# Reshaping a nanobody interface, variant by variant

A helical phenylalanine, flanked by a histidine and a tryptophan, is the landmark of this binding site. It belongs to the target, a bacterial pyridoxamine 5'-phosphate oxidase N-terminal domain-containing protein. The binder is a 116-residue nanobody.

Target sequence: MTAKLKKEIFAYFKQTQPVYLATNDGNEPRVRPVTLIWFEEKFWIATGSSDAKVKQLFSNDNIEFCLPIKDDKNMGYIRGAGIAEIMEDLVTRTKIADNIEFIKHFWQDPSDPDFVLLHIDLQEIEYLPIGQMLATRMKI

Starting nanobody: QVQLQESGGGLVQAGGSLRLSCVASGRLPDNAKNVWFRQAPGKERKFVAAIVLGRTKYAESVKGRFTISRDNAKNTVHLQMNSLKPEDTAVYYCHSGRPEPPEEYWGKGTQVTVSS

Predicted complex (target, then binder):
């Protein structure tokens, strides 16, 4: 992936934004909206421990997220595929919770067992620029 | 758009009680987390109490004195505040939402003033 193309793609990621996350439930795909966090050049997701995706990720940690992008007339997307890792260390959990405002609205203590922090080890990007007919898929 | 409205604030002597209410203008999801926060003048907004699907949590400073509850039929969340201290003086804000999808609603706040 060229430096210019990487800069173009990564300009779409905000510190927080909604994306659609796909996980695996045996042979069945599951998808739901989540908040994708972009912080310190890494992707994170904060979720609840009782959420079905957490159990699914223990069995199969392969994921893909889809970020729709658009202007007034046309659409595109960024799809990120990779591995979701559950982060258990308190230092990382505290750093993310202290810097990502919405987390403390739902989990006030970074050691809360209901607070699950995922790190997304991104392996591939598929990018359909707004208004284009063809997507490009690139390994990271 | 859902709106939250707090009521029940006011002036009370230390050791007294108040009951705050938060009414939603529309139906909230059953699994929405409802949280009371408070903000003293010049300070950061701080967590007070939360309820989700009948489970409750409290800030250490209010445990044993405050009780959060939810009346799903009336779309209302309550905060019963007993044994009030001057340190409880703040604007109390009602919050409701889910982190996934990210949805958050805030009330405009209700003033609680506890005199010594």
């Amino acid at each position: 992936m060229t430096a210019k193309l990487k800069k173009e793609i990564f300009a779409y990621f905000k510190q927080t934004q909604p994306v659609y996350l796909a996980t695996n439930d045996g042979n069945e795909p599951r998808v739901r909206p989540v908040t994708l966090i972009w912080f310190e050049e890494k992707f994170w997701i904060a979720t609840g421990s009782s959420d079905a995706k957490v159990k699914q990720l223990f069995s199969n940690d392969n994921i893909e997220f889809c970020l729709p992008i658009k202007d007034d007339k046309n659409m595109g997307y960024i799809r990120g595929a990779g591995i979701a890792e559950i982060m258990e260390d308190l230092v990382t959990r505290t750093k993310i919770a202290d810097n990502i405002e919405f987390i403390k609205h739902f989990w006030q203590d970074p050691s809360d067992p209901d607070f699950v922090l995922l790190h997304i080890d991104l392996q591939e990007i598929e990018y359909l620029p707004i208004g284009q007919m063809l997507a490009t898929r690139m390994k990271i | 758009q859902v709106q939250l409205q707090e009521s029940g604030g006011g002036l009370v002597q230390a050791g007294g009680s108040l009951r705050l209410s938060c009414v939603a203008s529309g139906r909230l999801p059953d699994n929405a987390k409802n949280v009371w926060f408070r903000q003293a003048p010049g300070k950061e907004r701080k967590f007070v109490a939360a309820i989700v699907l009948g489970r409750t949590k409290y800030a250490e400073s209010v445990k044993g004195r405050f009780t959060i509850s939810r009346d799903n039929a009336k779309n209302t969340v309550h905060l019963q505040m007993n044994s009030l201290k001057p340190e409880d003086t703040a604007v109390y804000y009602c919050h409701s939402g889910r982190p996934e999808p990210p949805e958050e609603y805030w009330g405009k706040g209700t003033q609680v003033t506890v005199s010594s």

Every structure and change in binding described here is predicted, and none is measured. Numbering runs sequentially along each chain, without an antibody scheme.

Initially, the binder's third complementarity-determining loop (CDR3) lies against that phenylalanine, target Phe106, and reaches target Thr47 and Lys53. CDR1, CDR2 and the framework add further contacts. Each variant makes substitutions in the incumbent, the best binder so far, and is compared with it.

## Variant 1

Val35→Asn + Gly97→Pro + Pro101→Ser changes one CDR1 and two CDR3 residues, which graze target His105, Phe106 and Pro33, respectively. The combination appears severely detrimental to predicted binding. No reliable pose emerges. Removing one proline and adding another may distort CDR3, although the substitutions cannot be judged separately.

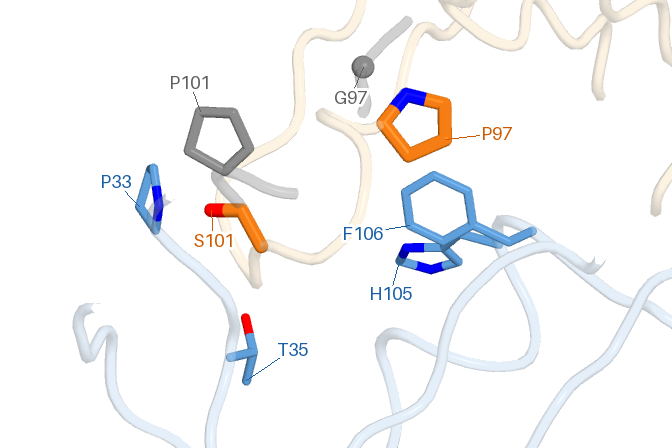
Gly97→Pro + Pro101→Ser near target Pro33 and Phe106, with old side chains gray, new ones orange and target residues blue. In every panel, a dashed line is a polar contact in that particular model; only those that persist from model to model count as bonds in the text.

## Variant 2

Val52→Ile + Arg98→Ile + Glu100→Phe spans CDR2 and CDR3. Val52 makes no lasting contact, and Arg98 brushes target Phe106. Glu100 hydrogen-bonds to target Thr47 and forms a salt bridge with Lys53, despite the target's nearby acidic Asp51. As a result of these substitutions, predicted affinity decreases sharply. The binder cannot be placed with confidence, and losing the glutamate's polar contacts is one plausible cause.

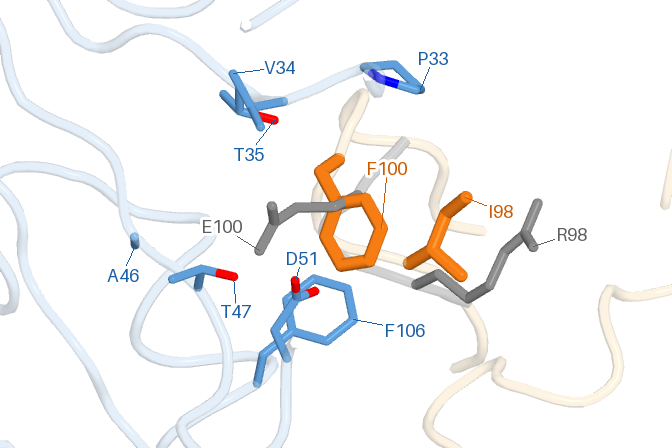
Arg98→Ile + Glu100→Phe beside target Thr47, Asp51 and Phe106.

## Variant 3

Glu100→Leu changes only the partner of target Thr47 and Lys53. Predicted binding after this substitution is, tentatively, much reduced. The pose is again uncertain. Leucine has neither charge nor side-chain hydrogen bonds to offer, suggesting that this polar patch depends on the carboxylate.

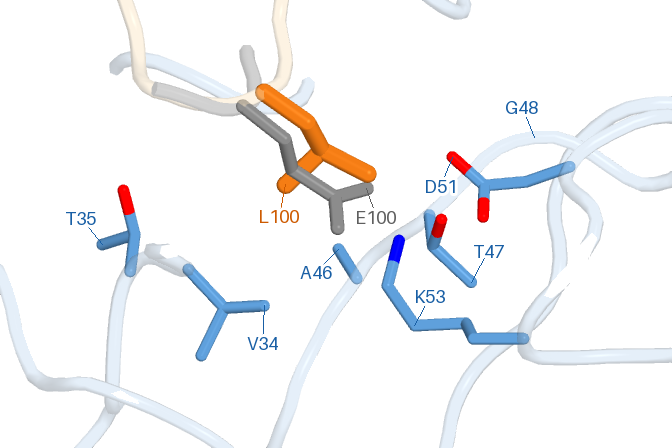
Glu100→Leu among target Thr47, Asp51 and Lys53.

## Variant 4

Lys33→His + Arg98→His + Glu100→Tyr revisits those two CDR3 positions and includes CDR1's Lys33, which rests against target Phe106 and hydrogen-bonds to its backbone. In this variant, the binder's modelled hold on the target is weaker. There is no dependable pose to inspect, but tyrosine presumably cannot make up for the lost salt bridge. The starting design remains the incumbent.

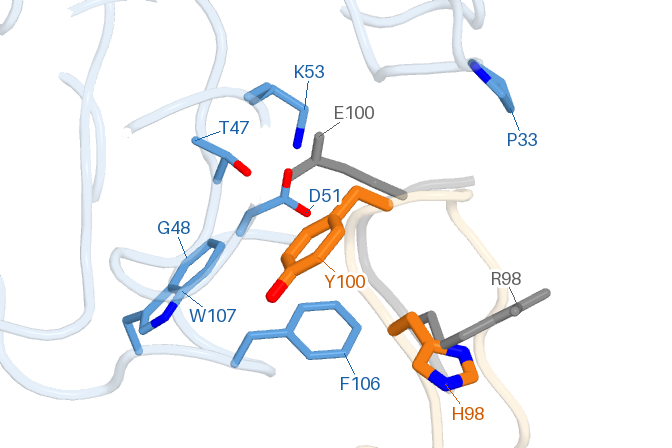
Arg98→His + Glu100→Tyr near target Thr47, Lys53 and Phe106.

## Variant 5

Ala32→Ser + Pro102→Leu replaces a CDR1 alanine without stable contacts and a CDR3 proline that skims target Pro18, Val34 and Thr35. The pair appears highly beneficial to predicted binding, and both substitutions enter the incumbent.

Leu102 packs against target Thr35, Phe102 and Phe106, and its backbone hydrogen-bonds to that threonine. Binder Pro99 also gains contact with target Phe102. Ser32 still has no partner, so the likelier explanation, though not isolated, is that leucine covers the aromatic surface and supplies the backbone NH that proline lacks.

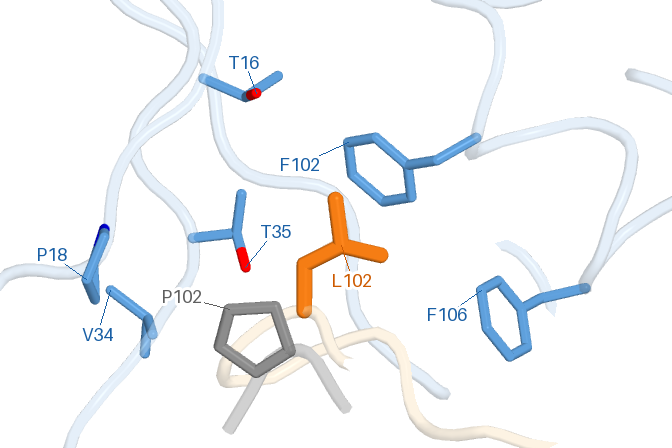
Pro102→Leu beside target Thr35, Phe102 and Phe106.

## Variant 6

Pro99→Leu replaces a CDR3 residue that lies against target Phe102, Phe106 and Trp107, its backbone hydrogen-bonded to target Thr35. As a result, predicted affinity increases, and Leu99 is carried forward.

Leucine meets the same three rings. Binder positions 99 and 102 both lose their hydrogen bonds to target Thr35, and binder His95 and Glu100 give up some packing. The contacts alone do not explain the gain, but a larger hydrophobic side chain may fill the aromatic cluster better.

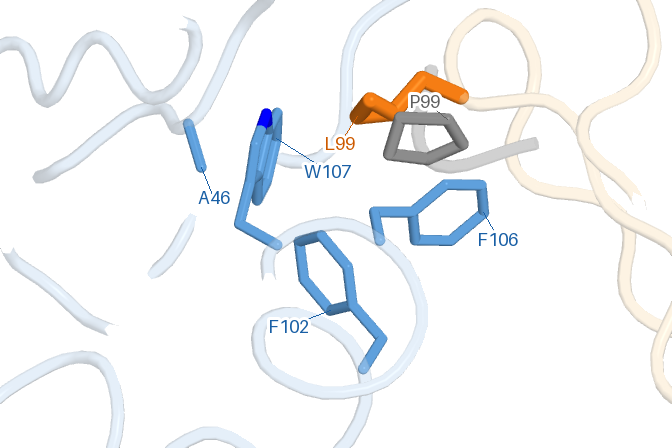
Pro99→Leu among target Phe102, Phe106 and Trp107.

## Variant 7

Lys33→Asn + Lys57→Tyr + His95→Ser involves all three loops. Lys33 engages target Phe106, CDR2's Lys57 forms salt bridges with target Asp112 and Asp114, and His95 leans on target His105. In this variant, the binder's computed hold is far weaker.

Asn33 and Ser95 both hydrogen-bond to target His105, while Tyr57 only brushes the aspartates. Binder Arg55 picks up target Asp114, but the new interactions apparently cannot repay the lost charge pairing and packing.

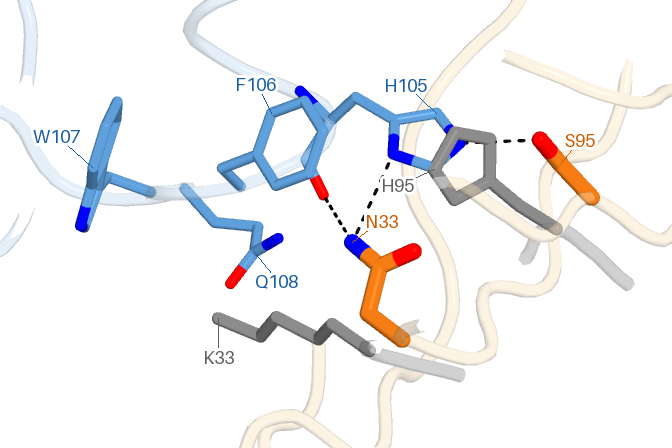
Lys33→Asn + His95→Ser beside target His105 and Phe106.

## Variant 8

Lys57→Gln + Glu100→Lys + Pro101→Leu alters both salt-bridging residues and a proline now resting on target Pro33. The set appears strongly detrimental to predicted binding. No convincing pose results. Plausibly, Lys100 repels target Lys53, while neutral Gln57 forfeits the attraction to the target's aspartates.

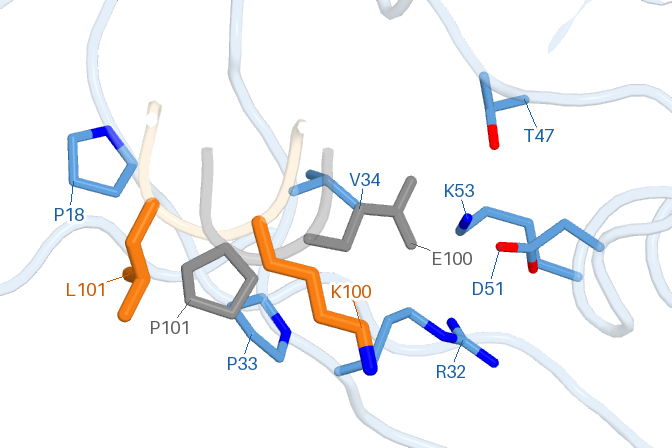
Glu100→Lys + Pro101→Leu near target Pro33, Asp51 and Lys53.

## Variant 9

Val35→Pro + His95→Met + Glu104→Arg surrounds target His105. Val35 grazes it, His95 packs against it, and CDR3's Glu104 hydrogen-bonds to it while also touching target Phe106. As a result of these changes, computed affinity decreases.

The replacements keep equivalent contacts, though binder Lys33 loses its packing against target Phe106. That explains little, and backbone strain from proline or the reversed charge could be responsible.

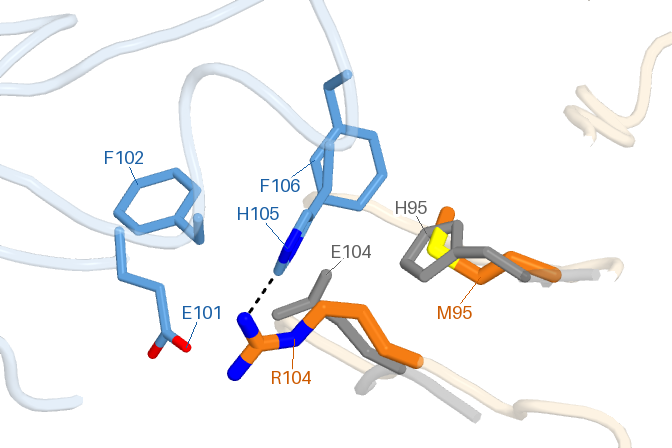
His95→Met + Glu104→Arg around target His105 and Phe106.

## Variant 10

Arg98→Tyr + Pro101→Val replaces a marginal neighbor of target Phe106 and the partner of target Pro33. Modelled binding afterward is, tentatively, greatly reduced.

Tyr98 stays marginal, Val101 additionally reaches target Pro18, and the loop's backbone gains hydrogen bonds to target Thr35. However, binder Glu100 loses its bond to target Thr47, and binder Leu102 comes away from target Phe106. The loop seems to shift, trading valuable contacts for lesser ones.

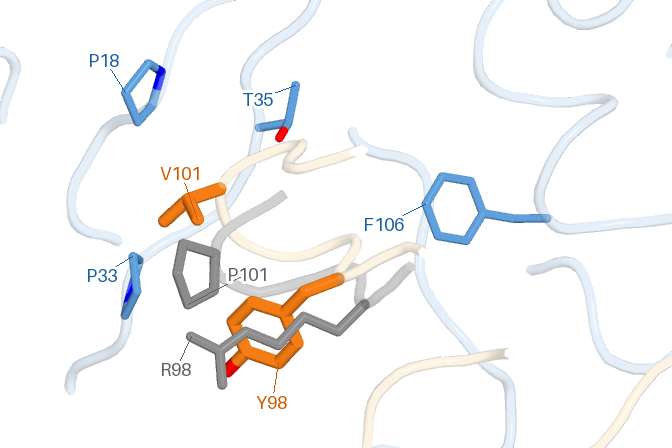
Arg98→Tyr + Pro101→Val near target Pro18, Pro33 and Phe106.

## Variant 11

His95→Asn + Leu99→Gly changes residues lying against target His105 and the aromatic cluster, respectively. Tentatively, predicted binding after these substitutions is steeply reduced.

Both replacements make only glancing contact. New hydrogen bonds form elsewhere, but binder Glu100 loses its links to target Thr47 and Lys53. Glycine probably leaves a gap and loosens the loop, although Asn95 may contribute.

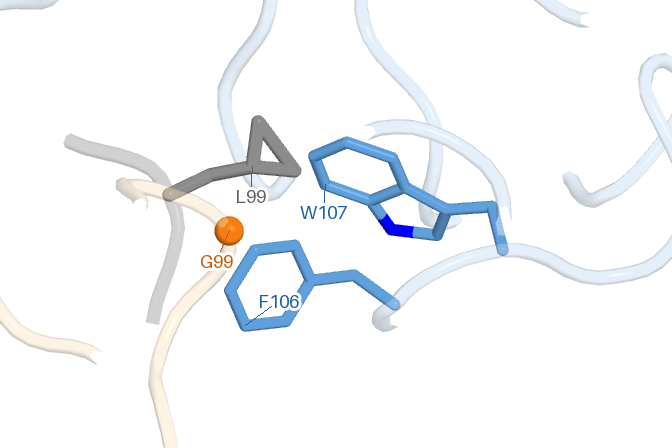
Leu99→Gly near target Phe106 and Trp107, with the old binder laid onto the new pose.

## Variant 12

Pro101→Thr + Glu104→Gln replaces the proline against target Pro33 and the glutamate bonded to target His105. In this variant, the binder's expected hold is much weaker. Without a trustworthy pose the cause stays open, though lost loop rigidity and lost charge are both candidates.

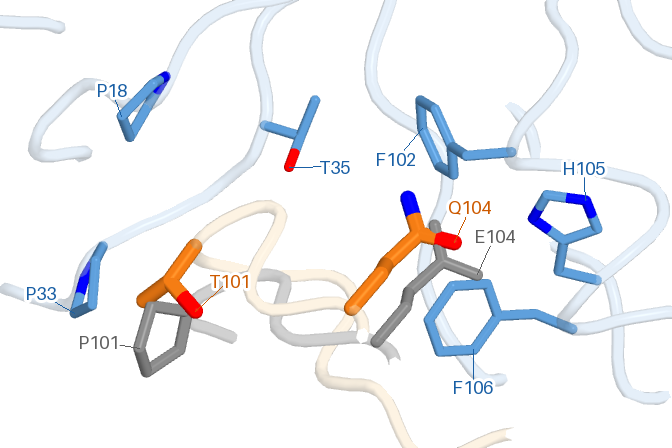
Pro101→Thr + Glu104→Gln near target Pro33, His105 and Phe106.

## Variant 13

Glu100→Tyr + Pro101→Ala changes neighbors that together contact target Pro33, Val34, Thr47 and Lys53. The pair appears very detrimental to computed binding. The binder finds no well-defined placement, consistent with a need for the carboxylate and perhaps for proline to position it.

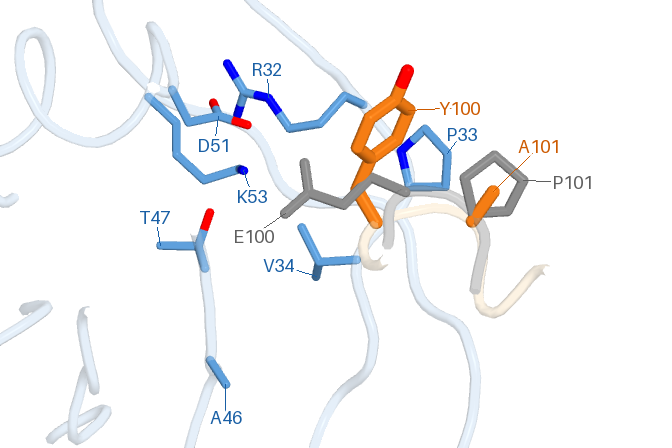
Glu100→Tyr + Pro101→Ala beside target Pro33, Thr47 and Lys53.

## Variant 14

Val35→Thr + Val52→Ser + Arg98→Ile alters one residue in each loop. Val35 skims target His105, Val52 has no steady partner, and Arg98 brushes target Phe106. As a result of these substitutions, predicted affinity increases, and all three join the incumbent.

The new residues remain just as peripheral, but binder Arg45, in the framework, gains a hydrogen bond to target His105. The benefit may be indirect, and no single substitution can claim it.

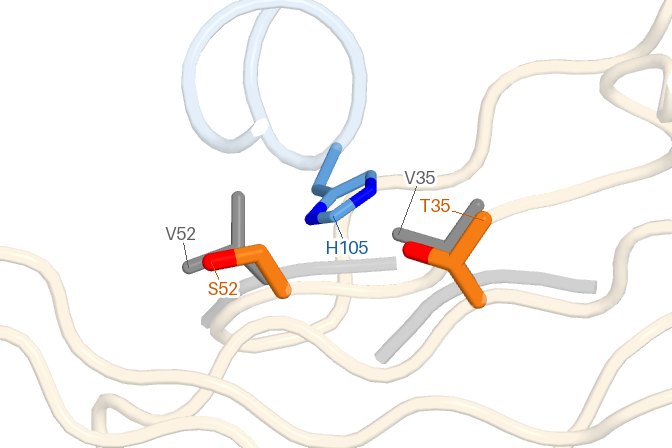
Val35→Thr + Val52→Ser shown with target His105.

## Variant 15

Ser52→Val + Glu100→Asn restores valine at a position without lasting contacts and puts an amide in place of the carboxylate facing target Thr47 and Lys53. Predicted binding afterward is, tentatively, far lower.

Asn100 hydrogen-bonds instead to the backbone of target Thr35 and Ala46. The binder also loses its Arg45 bond and some packing against target Phe106. Polarity without charge seems insufficient, although the reversion may matter too.

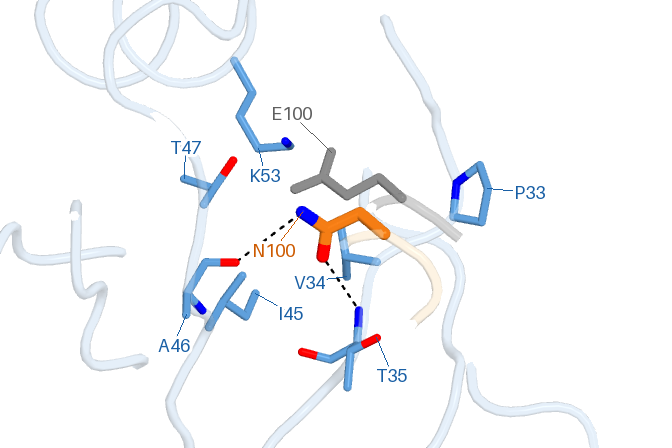
Glu100→Asn among target Thr35, Ala46, Thr47 and Lys53.

## Variant 16

Thr35→Asp + Leu99→Met + Glu100→Arg changes a light contact with target His105, the leucine in the aromatic cluster and the partner of target Lys53. In this variant, the binder's predicted hold is far weaker.

Asp35 stays peripheral, Met99 keeps the aromatic contacts, and binder Arg45 loses its hydrogen bond. Arg100 forms a salt bridge with target Asp51, but sits near the positive target Lys53 and makes no bond to target Thr47. This mixed-charge patch seems to prefer an acidic partner.

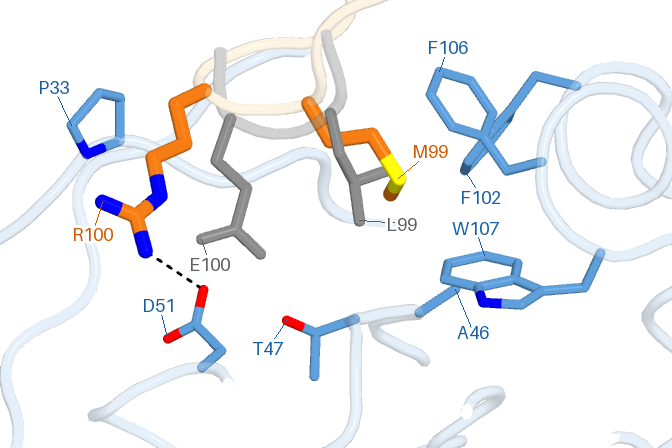
Leu99→Met + Glu100→Arg near target Asp51, Phe102, Phe106 and Trp107.

## What the target asks of a binder

The best design is variant 14, carrying Ala32→Ser + Val35→Thr + Val52→Ser + Arg98→Ile + Pro99→Leu + Pro102→Leu. Its interface is confidently modelled, and its predicted binding is far better than the starting design's.

Final sequence: QVQLQESGGGLVQAGGSLRLSCVASGRLPDNSKNTWFRQAPGKERKFVAAISLGRTKYAESVKGRFTISRDNAKNTVHLQMNSLKPEDTAVYYCHSGILEPLEEYWGKGTQVTVSS

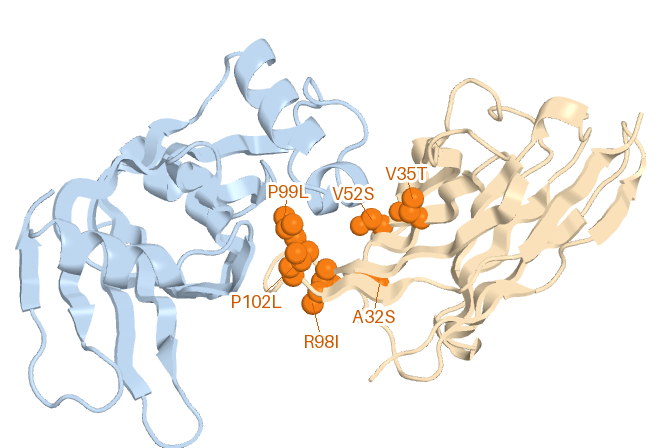
The final complex, with the target pale blue, the binder pale orange and side chains that differ from the start as orange spheres.

The predictions favor a CDR3 that sets hydrophobic side chains around an acidic anchor. Leucines at binder positions 99 and 102 cover target Phe102 and Phe106, with Leu99 also reaching target Trp107. Between them, binder Glu100 engages target Thr47 and Lys53. Every variant replacing it fares worse, though only leucine is tested alone.

On less direct evidence, they favor keeping binder Lys57 opposite target Asp112 and Asp114, binder Lys33 against target Phe106, and binder Pro101 against target Pro33. The binder's Arg45, His95, Glu104 and Trp106 supply hydrogen bonds and packing around target His105. Peripheral binder positions 32, 35, 52 and 98 leave some room for change.

The predictions argue against neutralizing or reversing the salt-bridging charges, stripping the side chain from position 99, and accepting extra contacts that pull Glu100 from its partners.